Side-chain replacements in a nanobody against a protein adenylyltransferase

The target, a protein adenylyltransferase from Methanocorpusculum sp.: MRDHVLSLLAEHIQEIRTRFGIDTLQLFGSVSRGEDTPLSDIDLLYTFQPGALSLEHVAGLEDYLEDLFERRVDLVSRKWINPYFRDTVLREAISV

The starting nanobody binder, numbered sequentially along its chain: EVQLVESGGGLVQAGGSLRLSCVASGISFRGYNMAWYRQPPGNERDWVATILLSRTGYADSVKGRFTVSRDNAKNTLYLQMNSLEPEDTATYYCWDSYRLIWGQGTLVTVSS

This is the structural model for those sequences.
């Protein structure tokens, strides 16, 4: 699943950045570790381009990606990761 | 409009238990990255517990006594608080990092 998810994200990354104001997008969680199951969600970390912060952009991106992957996508703000988890999450993250 | 509403607070004896709930109203709940904070009387708001997807984390002062969980079907974040101590007296708030909003708070008073 990991390579397929990364390939599709790379194919669409310019549209994602332009349409939803996204600066960076990283895959993390079970899919990034190769520990996913057929029921696994796709977990992504995002940041906004300067001045582009918008809940409407996050919700729109969520809908776009769930349509693209035909499965649940969990969008997590990299900025608001609790420090308790930060090192572990960022260690497994794979940039698109 | 989305709101977070905490409930379950009250007066309890030391050694007792309470279960706090935080219900999200409005559009569907995305409880990926949520937390509980508390504000003791006359003090700043302190972190208590966080849930990030399948991961949980706790402040040292509550480890082993408190458990955070969520039920996305019910749009609810929970905090199970056991072995309560007078030092746990505070207003407890839930925080949603997806929507960047706080709840209104629920008061917990632990008497000796």
């Amino acid at each position: 699943m990991r390579d397929h998810v990364l390939s599709l994200l790379a194919e669409h990354i310019q549209e994602i950045r332009t349409r939803f104001g996204i600066d960076t997008l990283q895959l993390f969680g079970s899919v990034s570790r190769g520990e996913d199951t057929p029921l696994s969600d796709i977990d992504l970390l995002y940041t906004f381009q300067p001045g582009a912060l918008s809940l409407e952009h996050v919700a729109g991106l969520e809908d776009y990606l769930e349509d693209l992957f035909e499965r649940r996508v969990d969008l997590v703000s990299r900025k608001w990761i609790n420090p308790y988890f930060r090192d572990t999450v960022l260690r497994e993250a794979i940039s698109v | 409009e989305v709101q977070l509403v905490e409930s379950g607070g009250g007066l309890v004896q030391a050694g007792g238990s309470l279960r706090l709930s935080c219900v999200a109203s409005g559009i569907s709940f995305r409880g990926y990255n949520m937390a509980w904070y508390r504000q003791p009387p006359g003090n700043e708001r302190d972190w208590v517990a966080t849930i990030l997807l399948s991961r949980t984390g706790y402040a040292d002062s509550v480890k082993g006594r408190f458990t955070v969980s969520r039920d996305n079907a019910k749009n609810t974040l929970y905090l199970q608080m056991n072995s309560l101590e007078p030092e746990d007296t505070a207003t407890y708030y839930c925080w949603d990092s997806y929507r960047l909003i706080w709840g209104q708070g629920t008061l917990v008073t632990v008497s000796s």

Nothing here is measured in a laboratory: every structure and every outcome is a computed prediction.

1. What do the binder replacements Y32F and S97Q do to the interaction? They are predicted to loosen it greatly, so the starting design remains the template, our best design so far. In CDR1, Y32 hydrogen-bonds to target E62 and rests against target D74 and L75, while S97 in CDR3 grazes target W80. Phenylalanine lacks the hydroxyl and glutamine needs more room, but with no reliable placement of the variant, neither change can be blamed.

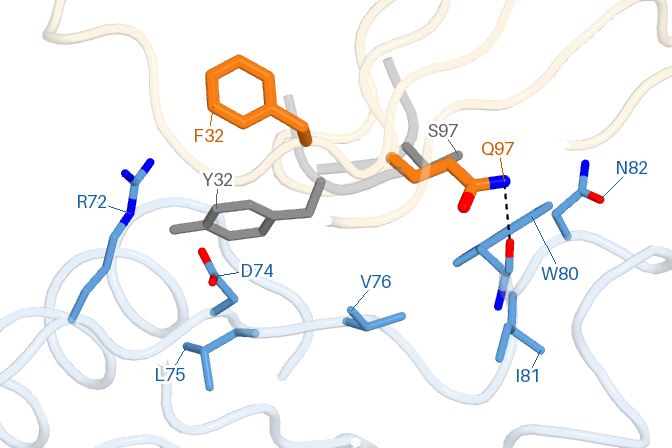
Y32F and S97Q near target D74, L75 and W80, with old side chains gray, new ones orange and target residues blue. Here and below, any dashes link polar atoms that lie close in one sampled model; the discussion ignores those that don't recur across predictions.

2. Which is predicted to bind more tightly, the template or a variant with L53F, Y98L and L100Y? The template, by far. Binder L53 in CDR2 nestles among target F28, D43, D74 and V76. In CDR3, Y98 touches target L55 and V58 and hydrogen-bonds to E62, while L100 meets target W80. Rings might crowd the two leucine sites, though the variant's position is too uncertain to tell.

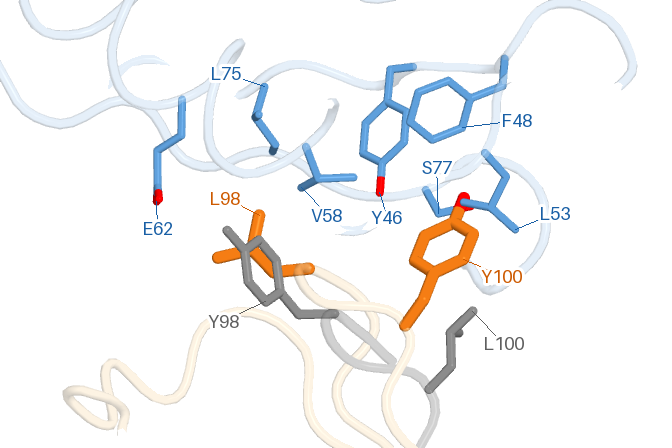
Y98L and L100Y with target Y46, V58, E62 and L75.

3. Does a variant with R30H, R55Y and Y98F bind more tightly than the template? No, predicted binding is much weaker, with no dependable arrangement. Binder R30 in CDR1 forms salt bridges with target E62 and E66, and R55 in CDR2 forms one with target E92. Mostly neutral histidine and neutral tyrosine are poor partners for these acids, so lost charge pairing may matter, although Y98 also loses its hydroxyl.

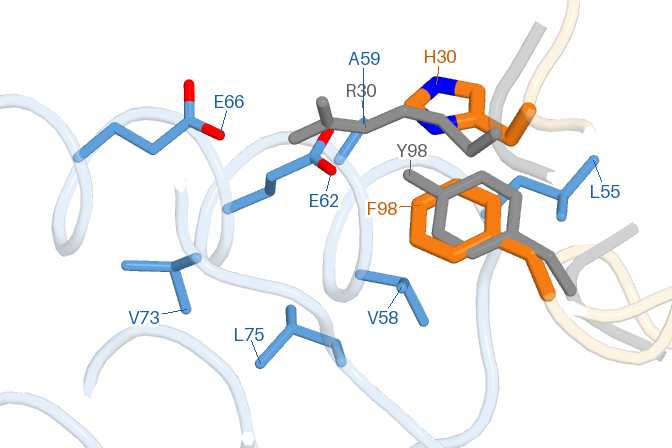
Y98F and R30H with target L55, V58, E62 and E66.

4. How do F29V, R55N and L100I affect the interaction? They loosen it sharply in the prediction. Binder F29 in CDR1 has no lasting target contact. Asparagine lacks the charge and reach of R55, which pairs with target E92 and lies against F85, and isoleucine reshapes the side chain facing target W80. No credible complex emerges to separate these effects.

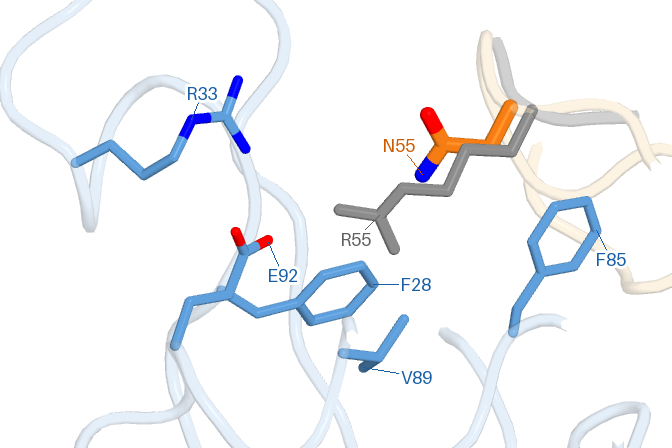
R55N with target R33, F85, V89 and E92.

5. Between the template and a variant carrying F29L and Y98F, which should bind more tightly? The template is strongly favored, and the variant finds no settled position. Both replacements are conservative: one alters a binder residue without steady target contact, and the other removes the hydroxyl that bonds to target E62. The contacts do not readily explain so large a loss.

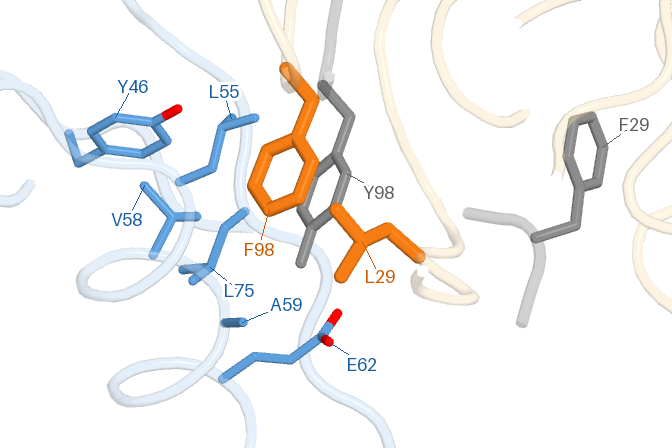
Y98F and F29L with target L55, V58 and E62.

6. Is binding tighter with R30S and L100I than in the template? No, it is computed to be far weaker. Serine is too short and uncharged to reproduce the salt bridges from binder R30 to target E62 and E66. That is a plausible cause, but the residue beside target W80 changes too, and the variant cannot be placed with confidence.

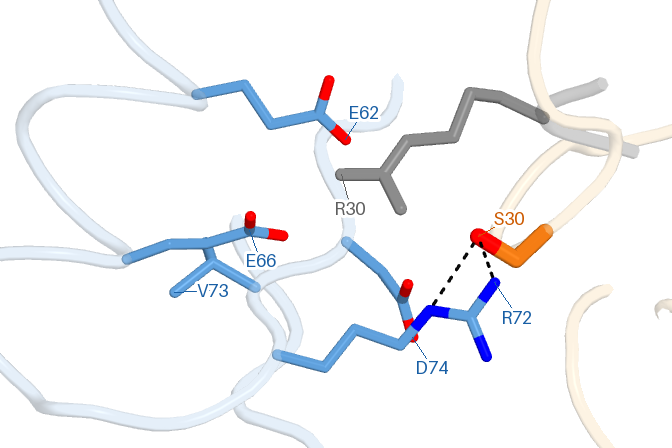
R30S with target E62, E66 and R72.

7. What happens to the interaction with R30K, G57N and L100G? It is predicted to loosen severely, leaving no trustworthy structure. Lysine keeps the charge facing target E62 and E66 but lacks arginine's broad hydrogen-bonding tip. Asparagine adds bulk in CDR2, where G57 skims target Y84 and F85, and glycine removes the side chain touching target W80. Any of these could contribute.

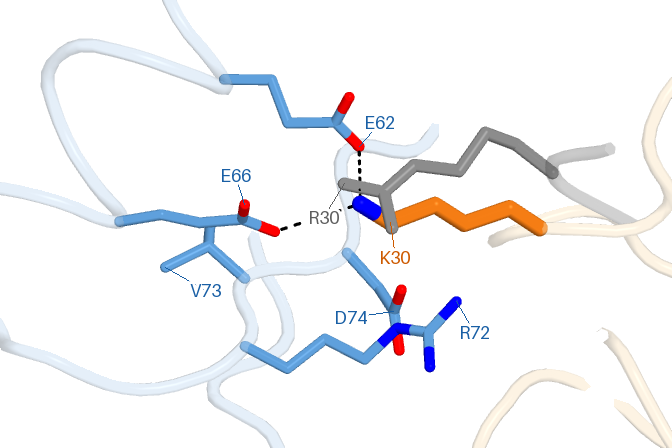
R30K with target E62, E66 and R72.

8. Which binds more tightly, the template or a variant with T50L and Y98E? The variant does in the prediction, and it becomes the template. In CDR2, T50 hydrogen-bonds to target N82 and touches F85; leucine gives up that bond but contacts N82, Y84 and F85, a sensible fit for a greasy side chain beside aromatic rings. Binder position 98 changes partners, leaving target L55, V58 and E62. Its glutamate lies against target V76 and S77 and hydrogen-bonds to Y46 and the S77 backbone, donors that suit a carboxylate. Binder R55 also gains target V89, while framework W47 loses target N82. Either replacement may drive the gain, and the old bond from Y98 to target E62 appears dispensable here.

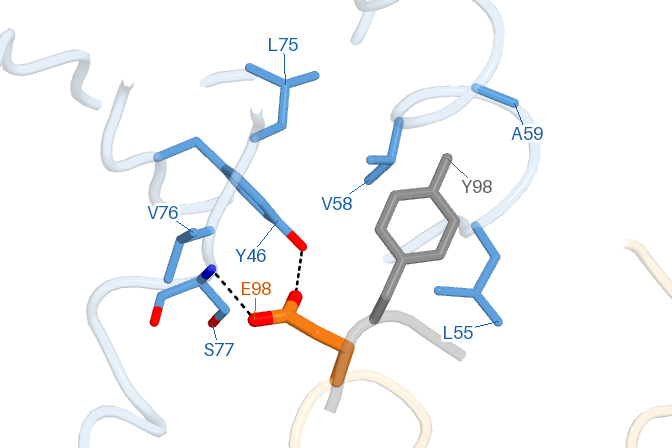
Y98E with target Y46, L55, V58, V76 and S77.

9. Does a variant with T56Q, Y58H and R99K outdo the template? No, its predicted binding is much weaker and its placement unreliable. In CDR2, T56 brushes target Y84 and F85, and Y58 brushes Y84; in CDR3, R99 leans on target L55. Such modest contacts leave the size of the drop unexplained.

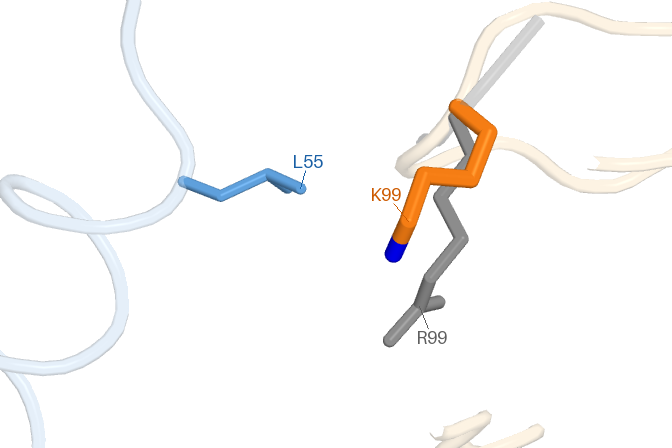
R99K beside target L55.

10. What do F29A, Y32M and T56L do to the interaction? They tighten it in the prediction, and all three pass into the template. Binder Y32, by now hydrogen-bonded to target E62 and D74, gives way to a methionine that keeps only the packing against D74. A29 makes no steady contact, and L56, like the threonine before it, only skims target Y84 and F85. The contacts do not account for the gain, but they suggest that position 32 can manage without a hydroxyl.

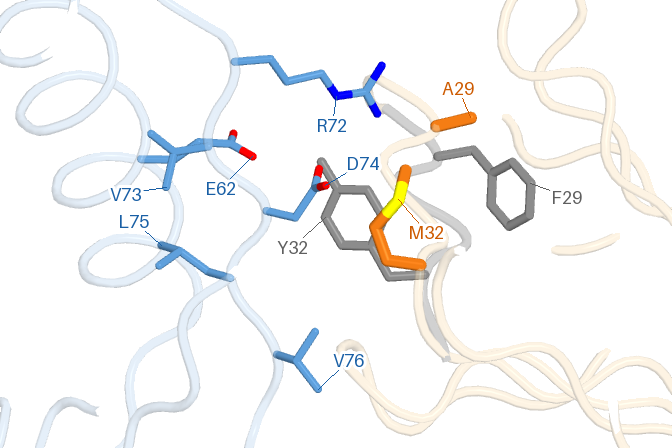
Y32M and F29A with target E62, D74 and L75.

11. Which is expected to bind more tightly, the template or a variant with M32N and L100M? The template is. Binder N32 trades packing on target D74 for a hydrogen bond to the target's L75 backbone, while M100 still touches target W80. Perhaps the new bond does not repay the cost of stripping water from a polar group, or flexible methionine fits W80 less well than leucine.

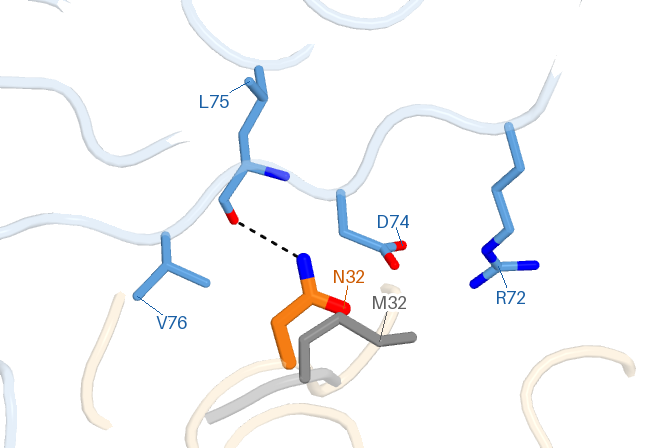
M32N with target D74, L75 and V76.

12. Do G31I and M32L give tighter binding than the template? Yes, according to the prediction, and both are carried forward. Binder L32 rests on target D74 as methionine did, and I31, like glycine, has no steady target contact. The difference appears at unchanged binder I27, which now meets target L55, E56 and A59. The replacements may reshape or stiffen CDR1 so that I27 reaches this helix, though their shares are unknown.

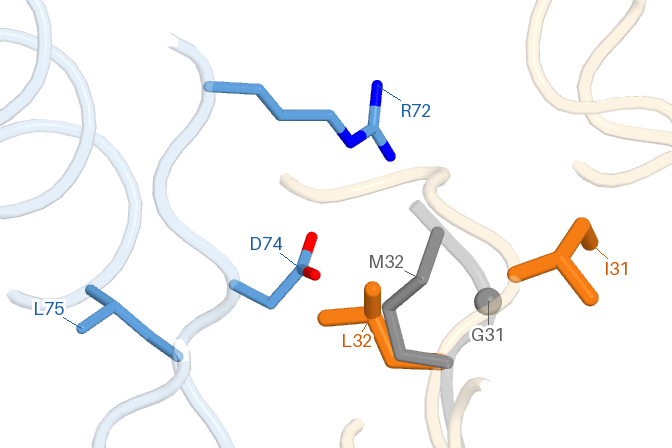
M32L and G31I with target R72, D74 and L75.

13. How does the interaction respond to N33A and L50A? It is predicted to hold about level, and the template stays. Binder position 33 in CDR1 loses its hydrogen bond to the target's W80 backbone, A50 keeps target N82 and F85 but loses Y84, and I27 leaves its helix. In exchange, binder R30 gains a salt bridge to target D74, W47 regains target N82, and L52 reaches target I81. These gains may offset the losses.

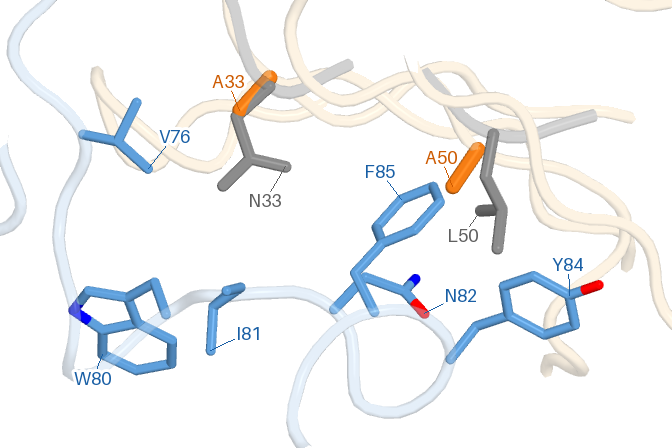
L50A and N33A with target W80, N82, Y84 and F85.

14. Which binds more tightly, a variant with R55G and L56T or the template? The template, by a wide predicted margin; the variant has no convincing placement. Binder R55 pairs with target E92 and lies across F85 and V89, despite the like charge of target R33 nearby. Glycine can supply none of these side-chain contacts. That loss is a plausible cause, but the return to threonine at position 56 is not tested separately.

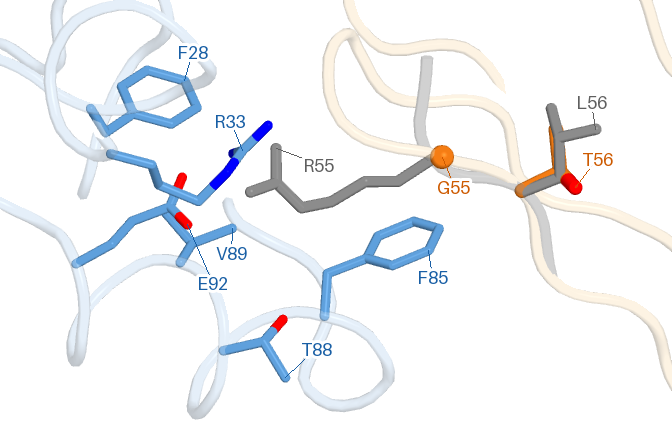
R55G and L56T laid onto the template's pose, with target R33, F85, V89 and E92.

15. Is a variant with R30K and E98R a tighter binder than the template? No, it is predicted to be far weaker, without a reliable complex. Binder R30 now bonds to the target's V73 backbone as well as E62 and E66, a network lysine may struggle to cover. Arginine at 98 puts a bulky hydrogen-bond donor where glutamate accepts bonds from target Y46 and the S77 backbone. Both changes could hurt.

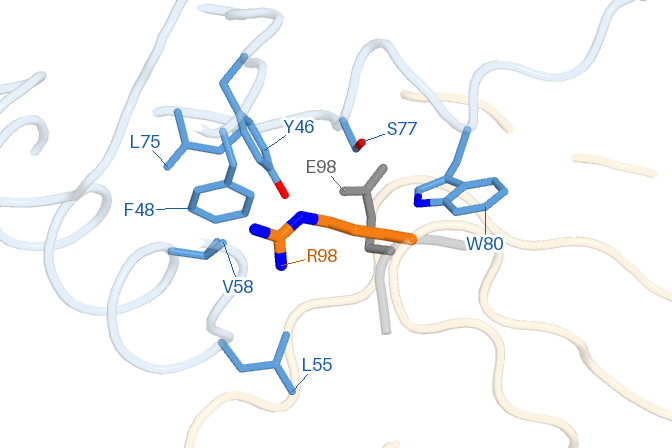
E98R laid onto the template's pose, with target Y46, S77 and W80.

16. What do N33V, R55M and G57W do to the interaction? They greatly loosen it in the prediction, and the variant's position is uncertain. Valine cannot make the side-chain bond from binder N33 to the target's W80 backbone, though alanine was tolerated there alongside L50A. Methionine might preserve packing on target F85 and V89 but cannot pair with E92, and tryptophan may crowd target Y84 and F85. No single cause is isolated.

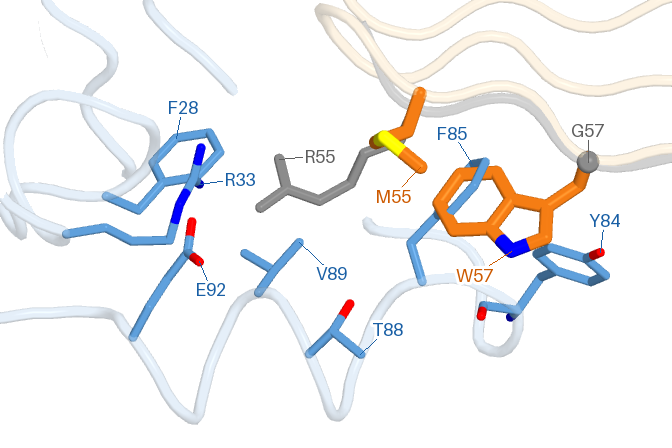
R55M and G57W laid onto the template's pose, with target Y84, F85, V89 and E92.

The best design overall is variant 12, carrying F29A, G31I, Y32L, T50L, T56L and Y98E. It has a confidently modelled interface and is predicted to bind far more tightly than the start.

Its sequence: EVQLVESGGGLVQAGGSLRLSCVASGISARILNMAWYRQPPGNERDWVALILLSRLGYADSVKGRFTVSRDNAKNTLYLQMNSLEPEDTATYYCWDSERLIWGQGTLVTVSS

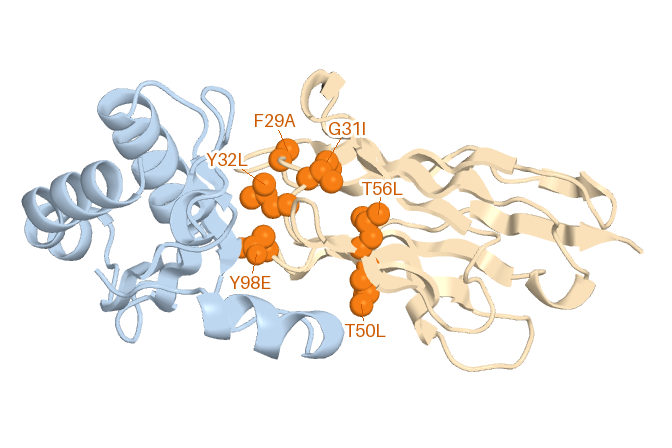
The whole final complex, with the target pale blue, the binder pale orange and side chains that differ from the start as orange spheres.

So what does this target want? The predictions favor arginine at binder position 30, facing target E62 and E66, and at 55, facing target E92, F85 and V89. They favor glutamate at 98, accepting hydrogen bonds from target Y46 and the S77 backbone.

Around these charges, they favor nonpolar binder side chains: I27 on the target helix bearing L55 and A59, L32 on target D74, L52 and L53 around target V76, and L100 on target W80. Binder L50 suits target Y84 and F85, and N33 bonds to the target's W80 backbone, though alanines at both fare about as well. The favored A29 and I31 make no steady contact and may help through loop shape.

The predictions argue against replacing R30, even with lysine, against replacing R55 or L100, and against asparagine at 32, arginine at 98 or larger residues at 57. Every variant combines several replacements, so these preferences remain inferences from combinations.